Interviewer: How does a binder grip a small hydrophobic patch bordered by many acidic side chains and a few basic ones? That is the problem at this site on a DUF2513 domain-containing protein.

The target sequence is: MQRDFDLVVTILSELRNADAASLSQQDIEAAVAASMPDAPATAVMVHHLDILADAGLISMVAQNGQASQPHWRLTWKGHDALDQQDEDDEEPEDDD

The starting minibinder, of 82 residues, is: HHLSKAERRQREEDKQDRLMIMIEQGQVENTLRQLAERDPEKAQRLLAEHEQVLREIKSLSPREALRKMELNRDYVEALAAQ

This is the structural model for those sequences.
């Protein structure tokens, strides 16, 4: 299975930055396509959303019972993971 | 304290690999949690193997650790699906 770090970070970032509490897959795809030069295929997107959900970084939010429009939100763990990526920029502090 | 361009690239790759290791580990642990509901003895055995892999990767580079975690996830998922 192919894992795309840039796609992972972009998905998490778009969920963090969204004004809405959660986004549908189509909303996420649109946001990613606007942010990345190469938009991923739908199958790649589905695969990464499943991976992130399994890992506990995002969670599915059902709106009307049956999955007529499942949405995704960023979890506390997902926030922490993204924040750690941001804190470790190219100039980390060194206390040695 | 200025890193060379190559050293900065290596640090970014290590940081990326550590995030991906976290994702792989979470997937395995989720699979084992679900397995424990229907086959707790098998889940306990696979959990012990997973914990051994976690100990082994502490001495590996992030890239090697990620590769090993990927293989571990494939193994656990295949056995959990039986």
């Amino acid at each position: 299975m192919q894992r795309d770090f840039d796609l992972v970070v972009t998905i998490l970032s778009e969920l963090r930055n969204a004004d809405a509490a959660s986004l549908s897959q189509q909303d996420i795809e649109a946001a990613v396509a606007a942010s990345m030069p190469d938009a991923p295929a739908t199958a790649v997107m589905v695969h990464h959303l499943d991976i992130l959900a399994d890992a506990g970084l995002i969670s599915m939010v059902a709106q009307n019972g049956q999955a007529s429009q499942p949405h995704w939100r960023l979890t506390w763990k997902g926030h922490d993971a993204l924040d750690q990526q941001d804190e470790d920029d190219e100039e980390p502090e060194d206390d040695d | 304290h200025h890193l060379s361009k190559a050293e900065r690239r290596q640090r970014e790759e290590d940081k990326q690999d550590r995030l991906m290791i976290m994702i792989e580990q979470g997937q395995v642990e989720n699979t084992l949690r679900q397995l424990a509901e229907r086959d707790p003895e098998k889940a306990q055995r696979l959990l012990a193997e997973h914990e051994q892999v976690l100990r082994e990767i502490k001495s590996l580079s992030p890239r090697e650790a990620l590769r090993k975690m990927e293989l571990n996830r494939d193994y656990v998922e295949a056995l959990a699906a039986q």

Designer: Every structure and outcome here is a model's prediction, plausible but unconfirmed by measurement. The binder starts out using its first helix. Its Q16, L19, M20, M22 and I23 cover a patch that includes target F5, V8, L52, A55, L57 and A81. On either side, binder K15 hydrogen-bonds to target Q85, while binder Q27 and N30 rest on target I51 and D54.

Interviewer: Taking that as the incumbent, our best design so far, does the replacement K15L compromise binding?

Designer: Yes, predicted binding weakens. Lysine lies against target Q85 and hydrogen-bonds to its backbone, whereas with leucine the binder has no reliable placement. A hydrophobic side chain probably suits this polar edge poorly.

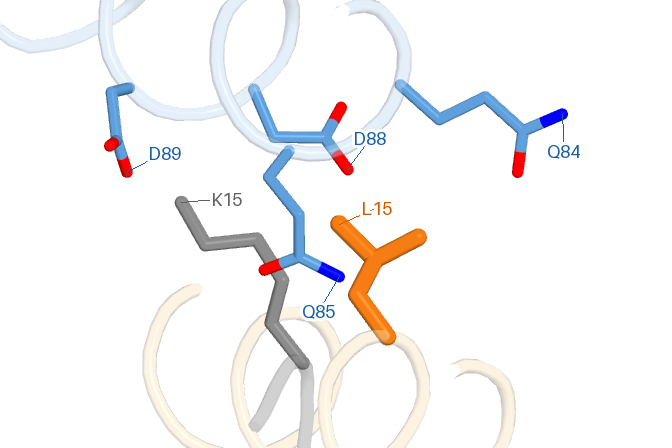
K15L near target Q84, Q85, D88 and D89, with the old side chain gray, the new one orange and target residues blue. Only one of the repeated predictions is pictured each time, with dashes for its possible hydrogen bonds; the discussion ignores those that don't recur across predictions.

Interviewer: Help me understand how I23V with Q27E affects recognition.

Designer: Recognition is predicted to suffer. Isoleucine reaches target V8, L52, A55 and L57, but the shorter valine only grazes that patch. Glutamate forms a salt bridge with target R3, yet sits near the like-charged D54. This design alone cannot apportion the loss.

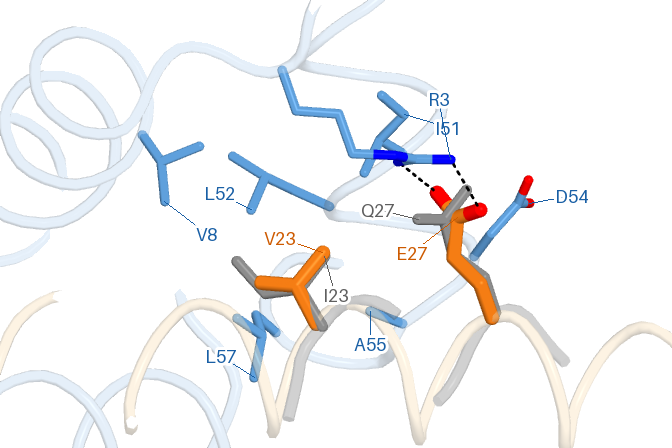
I23V and Q27E with target R3, V8, I51, L52, D54, A55 and L57.

Interviewer: If K15H were the only difference from the incumbent, would binding stay the same?

Designer: No, it is expected to fall sharply, and no dependable binding arrangement emerges. Histidine is shorter than lysine and mostly uncharged, so it may be unable to reproduce the contacts with target Q85.

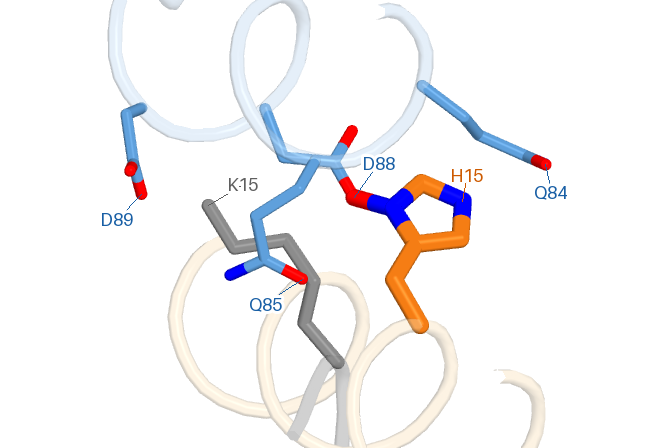
K15H beside target Q84, Q85, D88 and D89.

Interviewer: Does Q27E alone compromise binding?

Designer: No, it roughly matches the incumbent in the prediction and is not kept. Contact with target I51 persists, and attraction to R3 may offset repulsion from D54. That points to I23V as the liability in the earlier pair, at least alongside this glutamate.

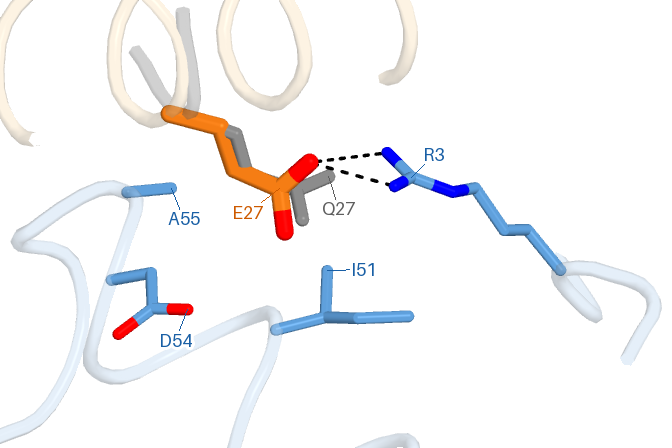
Q27E with target R3, I51, D54 and A55.

Interviewer: What does G26K do to recognition?

Designer: Modelled recognition suffers badly. Glycine, in the first helix, just brushes target D54 and A55, and with lysine the binder's placement becomes uncertain. The helix may pass too close to the target to accommodate a side chain.

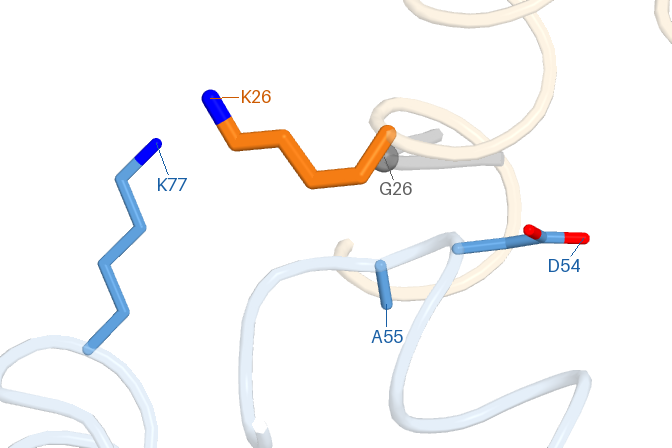
G26K near target D54, A55 and K77.

Interviewer: With only R11M and E24K changed, would binding hold steady?

Designer: No, predicted binding decreases. Methionine meets target E91, where arginine had no lasting partner. Position 24 trades a faint contact with target R3 for one with D4, and binder E12 ends up near target D89. Like charges may be responsible, but neither replacement is isolated.

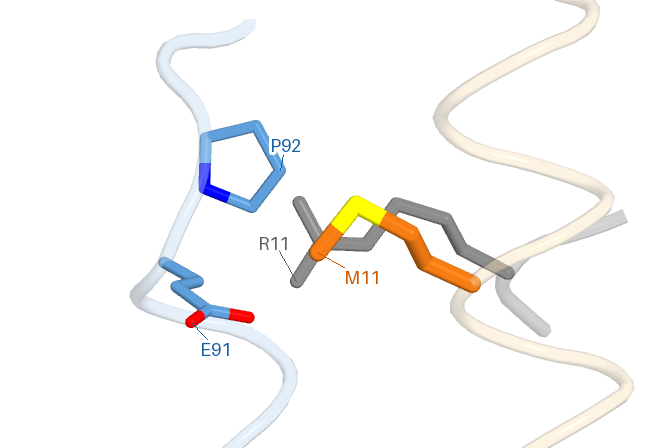
R11M beside target E91 and P92.

Interviewer: Do Q16R and E70K together weaken binding?

Designer: No, computed binding is about level, so the incumbent stays. Arginine keeps glutamine's contact with target F5 and adds a hydrogen bond to Q2. In the binder's third helix, the new lysine skims target M1, which binder L66 also meets. These peripheral additions bring no evident net benefit.

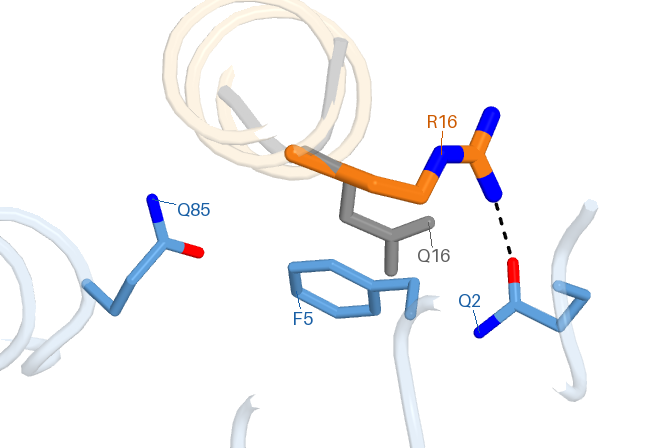
Q16R with target Q2, F5 and Q85.

Interviewer: How does recognition respond to K15L combined with M22V?

Designer: It drops steeply in the prediction. The original lysine engages target Q85 and the methionine covers target L57 and A81, while this design finds no convincing fit. K15L alone costs less, which suggests that shortening residue 22 adds to the damage.

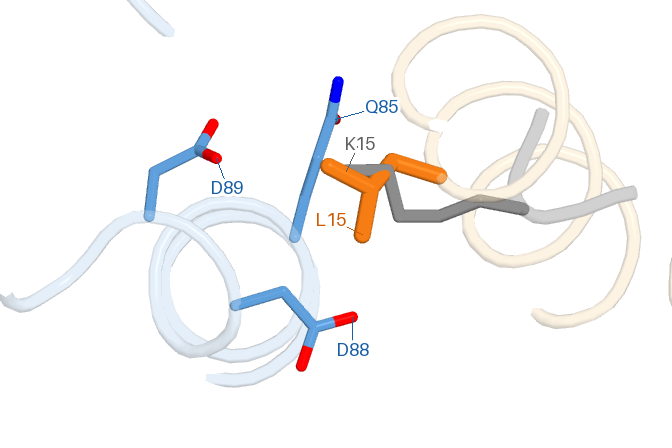
K15L near target Q85, D88 and D89.

Interviewer: Would binding be unchanged with just Q27W?

Designer: No, a large decrease is predicted. Glutamine fits against target I51, but with tryptophan the binder cannot be placed with confidence. The double ring is plausibly too bulky for this spot.

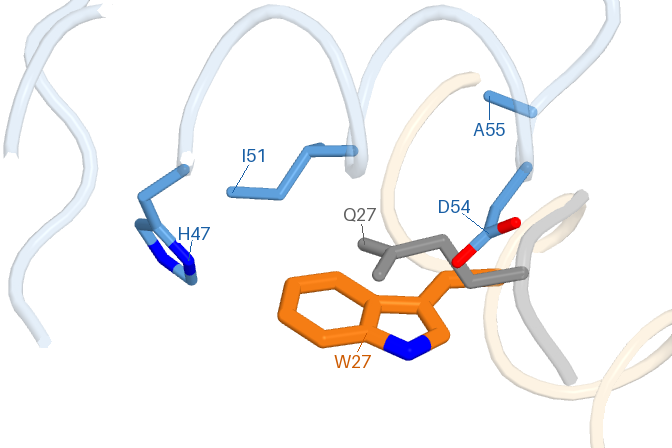
Q27W with target H47, I51, D54 and A55.

Interviewer: Does pairing E24D with E70A compromise binding?

Designer: No, predicted binding improves, and this becomes the incumbent. Aspartate forms a salt bridge with target R3, which glutamate hardly touched. Position 70 has no stable target contact before or after.

The binder also shifts, bringing its K15, R18 and E29 into salt bridges with target D89, D88 and K77, respectively. Binder K15 gives up a hydrogen bond to the backbone of target Q85, and binder I23 leaves target V8 and L57. Better charge pairing may explain the gain, though the credit belongs to the two replacements together.

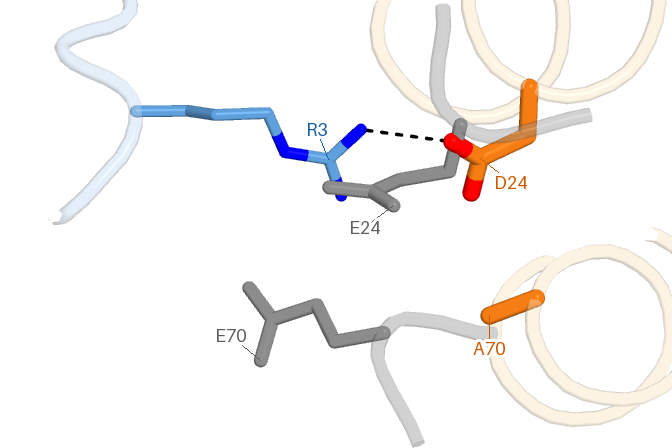
E24D and E70A with target R3.

Interviewer: I wonder how G26S affects recognition in this new incumbent.

Designer: It is predicted to suffer greatly. Where glycine made only glancing contacts, serine hydrogen-bonds to target K77 and the backbone of A55, but binder E29 loses its salt bridge to K77. Together with G26K, this suggests that even a small side chain disturbs the close approach.

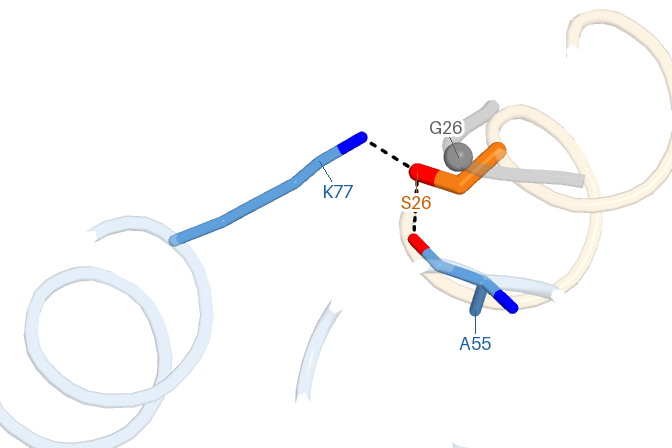
G26S beside target A55 and K77.

Interviewer: If M20F were the sole change, would binding remain the same?

Designer: No, it is expected to increase, and M20F is carried forward. Phenylalanine lies against target R3 and F5, as methionine did, while binder L19 and Q27 lose contact with target Q85 and D54. The contacts alone don't explain the gain, though a rigid aromatic ring may fit better against arginine and another ring.

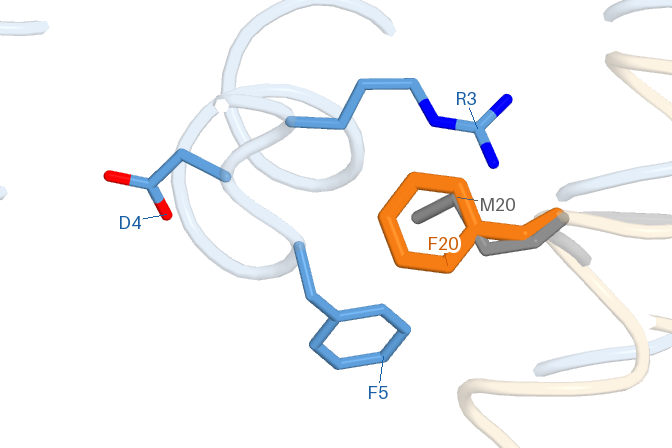
M20F with target R3, D4 and F5.

Interviewer: Do H1F and L19Y together impair binding?

Designer: Yes, severely, according to the model. The binder's first residue, in a loop, lets go of target D94. Tyrosine keeps leucine's contacts with target F5 and V8, reaches V9, A81 and Q85, and hydrogen-bonds to the A81 backbone. However, binder K15 loses its backbone hydrogen bond to target Q85, and binder M22 leaves target D80. Tyrosine may crowd its neighbours, but either replacement could be responsible.

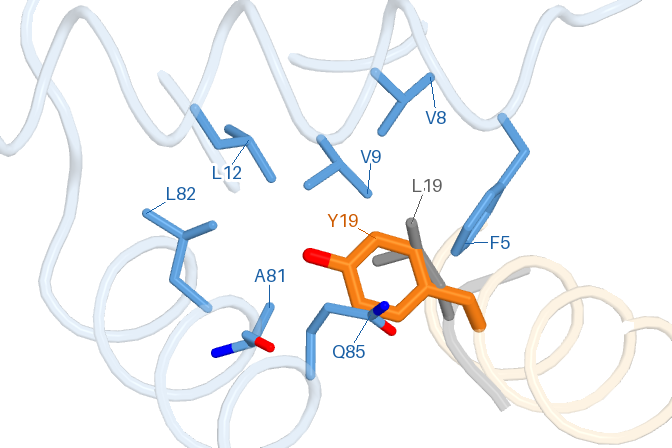
L19Y among target F5, V8, V9, L12, A81, L82 and Q85.

Interviewer: What is the effect of I23V by itself on recognition?

Designer: Predicted recognition is essentially the same, and isoleucine stays. Both side chains touch target A55, and binder M22 picks up target Q84. Since the shift has already drawn residue 23 away from target V8 and L57, shortening it probably matters less than before.

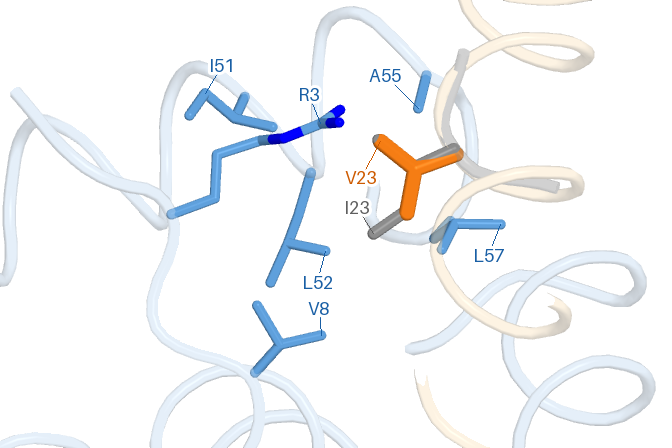
I23V with target R3, V8, I51, L52, A55 and L57.

Interviewer: Would N30K alone leave binding as it is?

Designer: No, computed binding falls a long way. Asparagine's hydrogen bond to the backbone of target D54 gives way to a salt bridge with its side chain. Meanwhile binder K15 and M22 lose packing against target D89 and D80, so accommodating lysine may unsettle the rest of the helix.

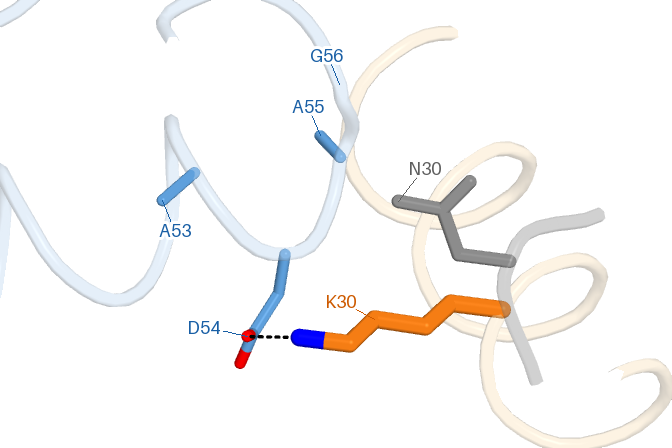
N30K beside target A53, D54, A55 and G56.

Interviewer: Does K15N compromise binding?

Designer: Yes, it is predicted to. Asparagine retains the backbone hydrogen bond to target Q85 and contact with D88, but packs less extensively and offers D89 a hydrogen bond in place of a salt bridge. Lysine's reach and charge both seem useful, consistent with the leucine and histidine designs.

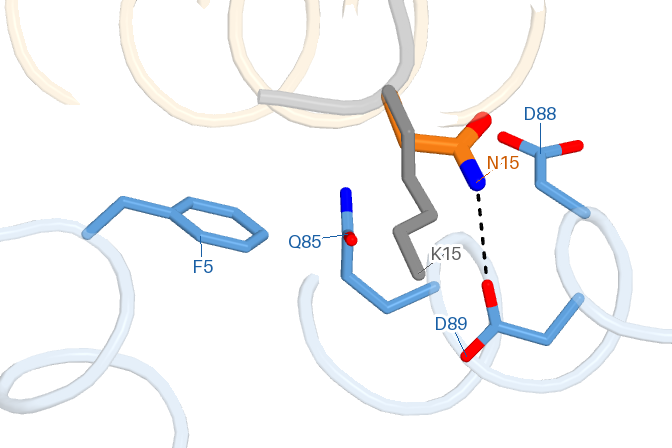
K15N with target F5, Q85, D88 and D89.

Interviewer: Can you explain what E12W does to recognition?

Designer: Modelled recognition deteriorates greatly. This first-helix glutamate sits near target D89, an apparent repulsion, yet tryptophan leaves the binder without a well-defined position. The contacts don't reveal why.

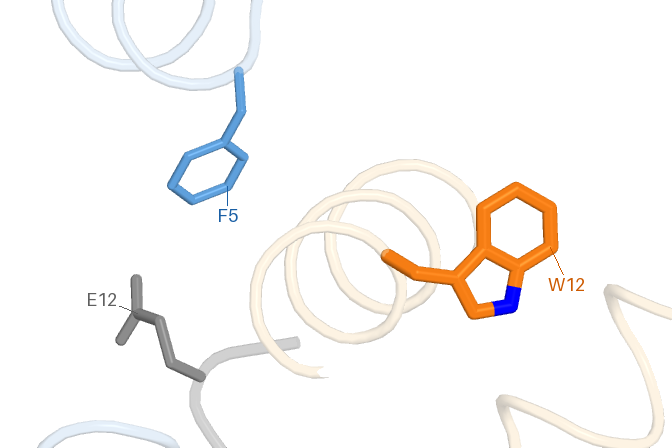
E12W laid onto the incumbent's pose, with target F5.

Interviewer: If only Q27L differed, would binding be the same?

Designer: No, predicted binding rises, and Q27L joins the incumbent. Glutamine scarcely reaches target D54 and A55, whereas leucine settles against both, although binder N30 loses its hydrogen bond to the D54 backbone. A medium-sized hydrophobic side chain seems to fill space that tryptophan may overfill.

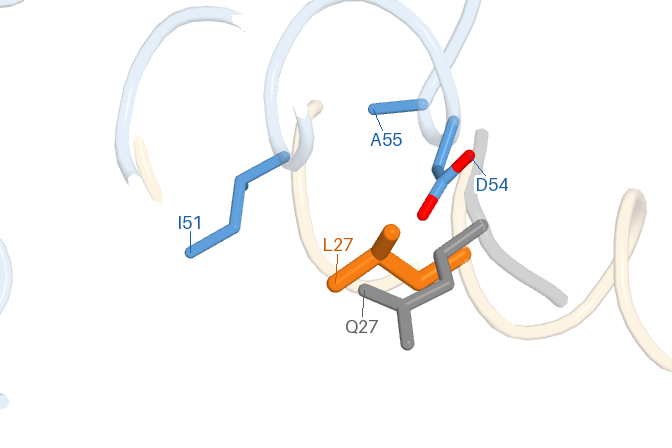
Q27L beside target I51, D54 and A55.

Interviewer: Does R18N with L27N cost any binding?

Designer: Yes, a great deal in the prediction. Residue 18 loses its salt bridge to target D88 and most of its contact with Q84, and binder K15 loses its bridge to target D89. Binder N27 still meets target D54 and A55 and hydrogen-bonds to the I51 backbone, while binder R11 pairs with target D88. Those additions apparently fail to compensate, though the two replacements' effects cannot be separated.

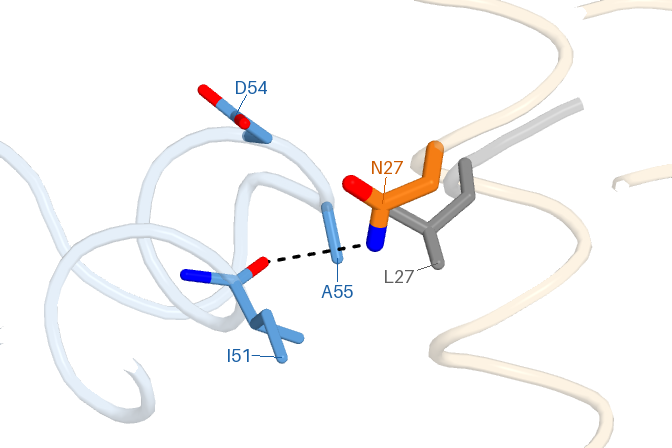
L27N with target I51, D54 and A55.

Interviewer: Which design comes out best overall?

Designer: The one carrying M20F, E24D, Q27L and E70A. It has a confidently modelled interface and is predicted to bind far better than the start.

Its sequence is: HHLSKAERRQREEDKQDRLFIMIDQGLVENTLRQLAERDPEKAQRLLAEHEQVLREIKSLSPREALRKMALNRDYVEALAAQ

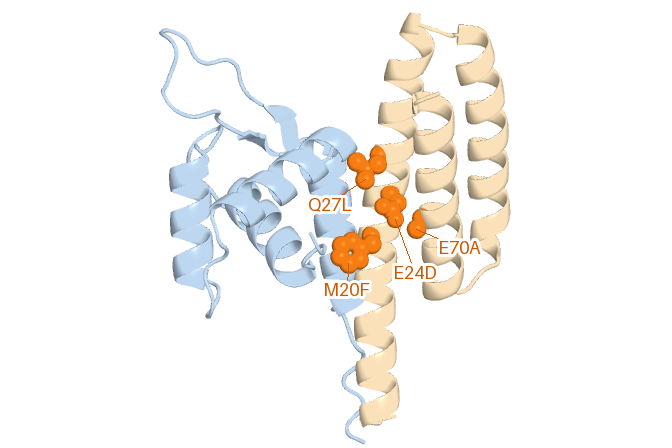
The final complex, with the target pale blue, the binder pale orange and side chains that differ from the start as orange spheres.

Interviewer: So what does this target want from a binder?

Designer: The predictions favor a helix with a hydrophobic face and well-placed charges around it. Binder L19 and an aromatic F20 cover target F5 and its neighbours, binder M22 meets target A81, and a moderately sized L27 lies against target D54 and A55. Position 23 tolerates valine once the helix has shifted.

Around that face, they favor long, positive side chains at binder 15 and 18 for target D89 and D88, and aspartate at 24 for target R3, although the replacements at 18 and 24 appear only in pairs. Binder R8 adds a salt bridge to target E91.

They argue against replacing the binder's K15 or G26, putting tryptophan at 12 or 27, or putting lysine at 30. An added hydrogen bond or salt bridge is no guarantee of better predicted binding, especially when contacts elsewhere along the helix are lost.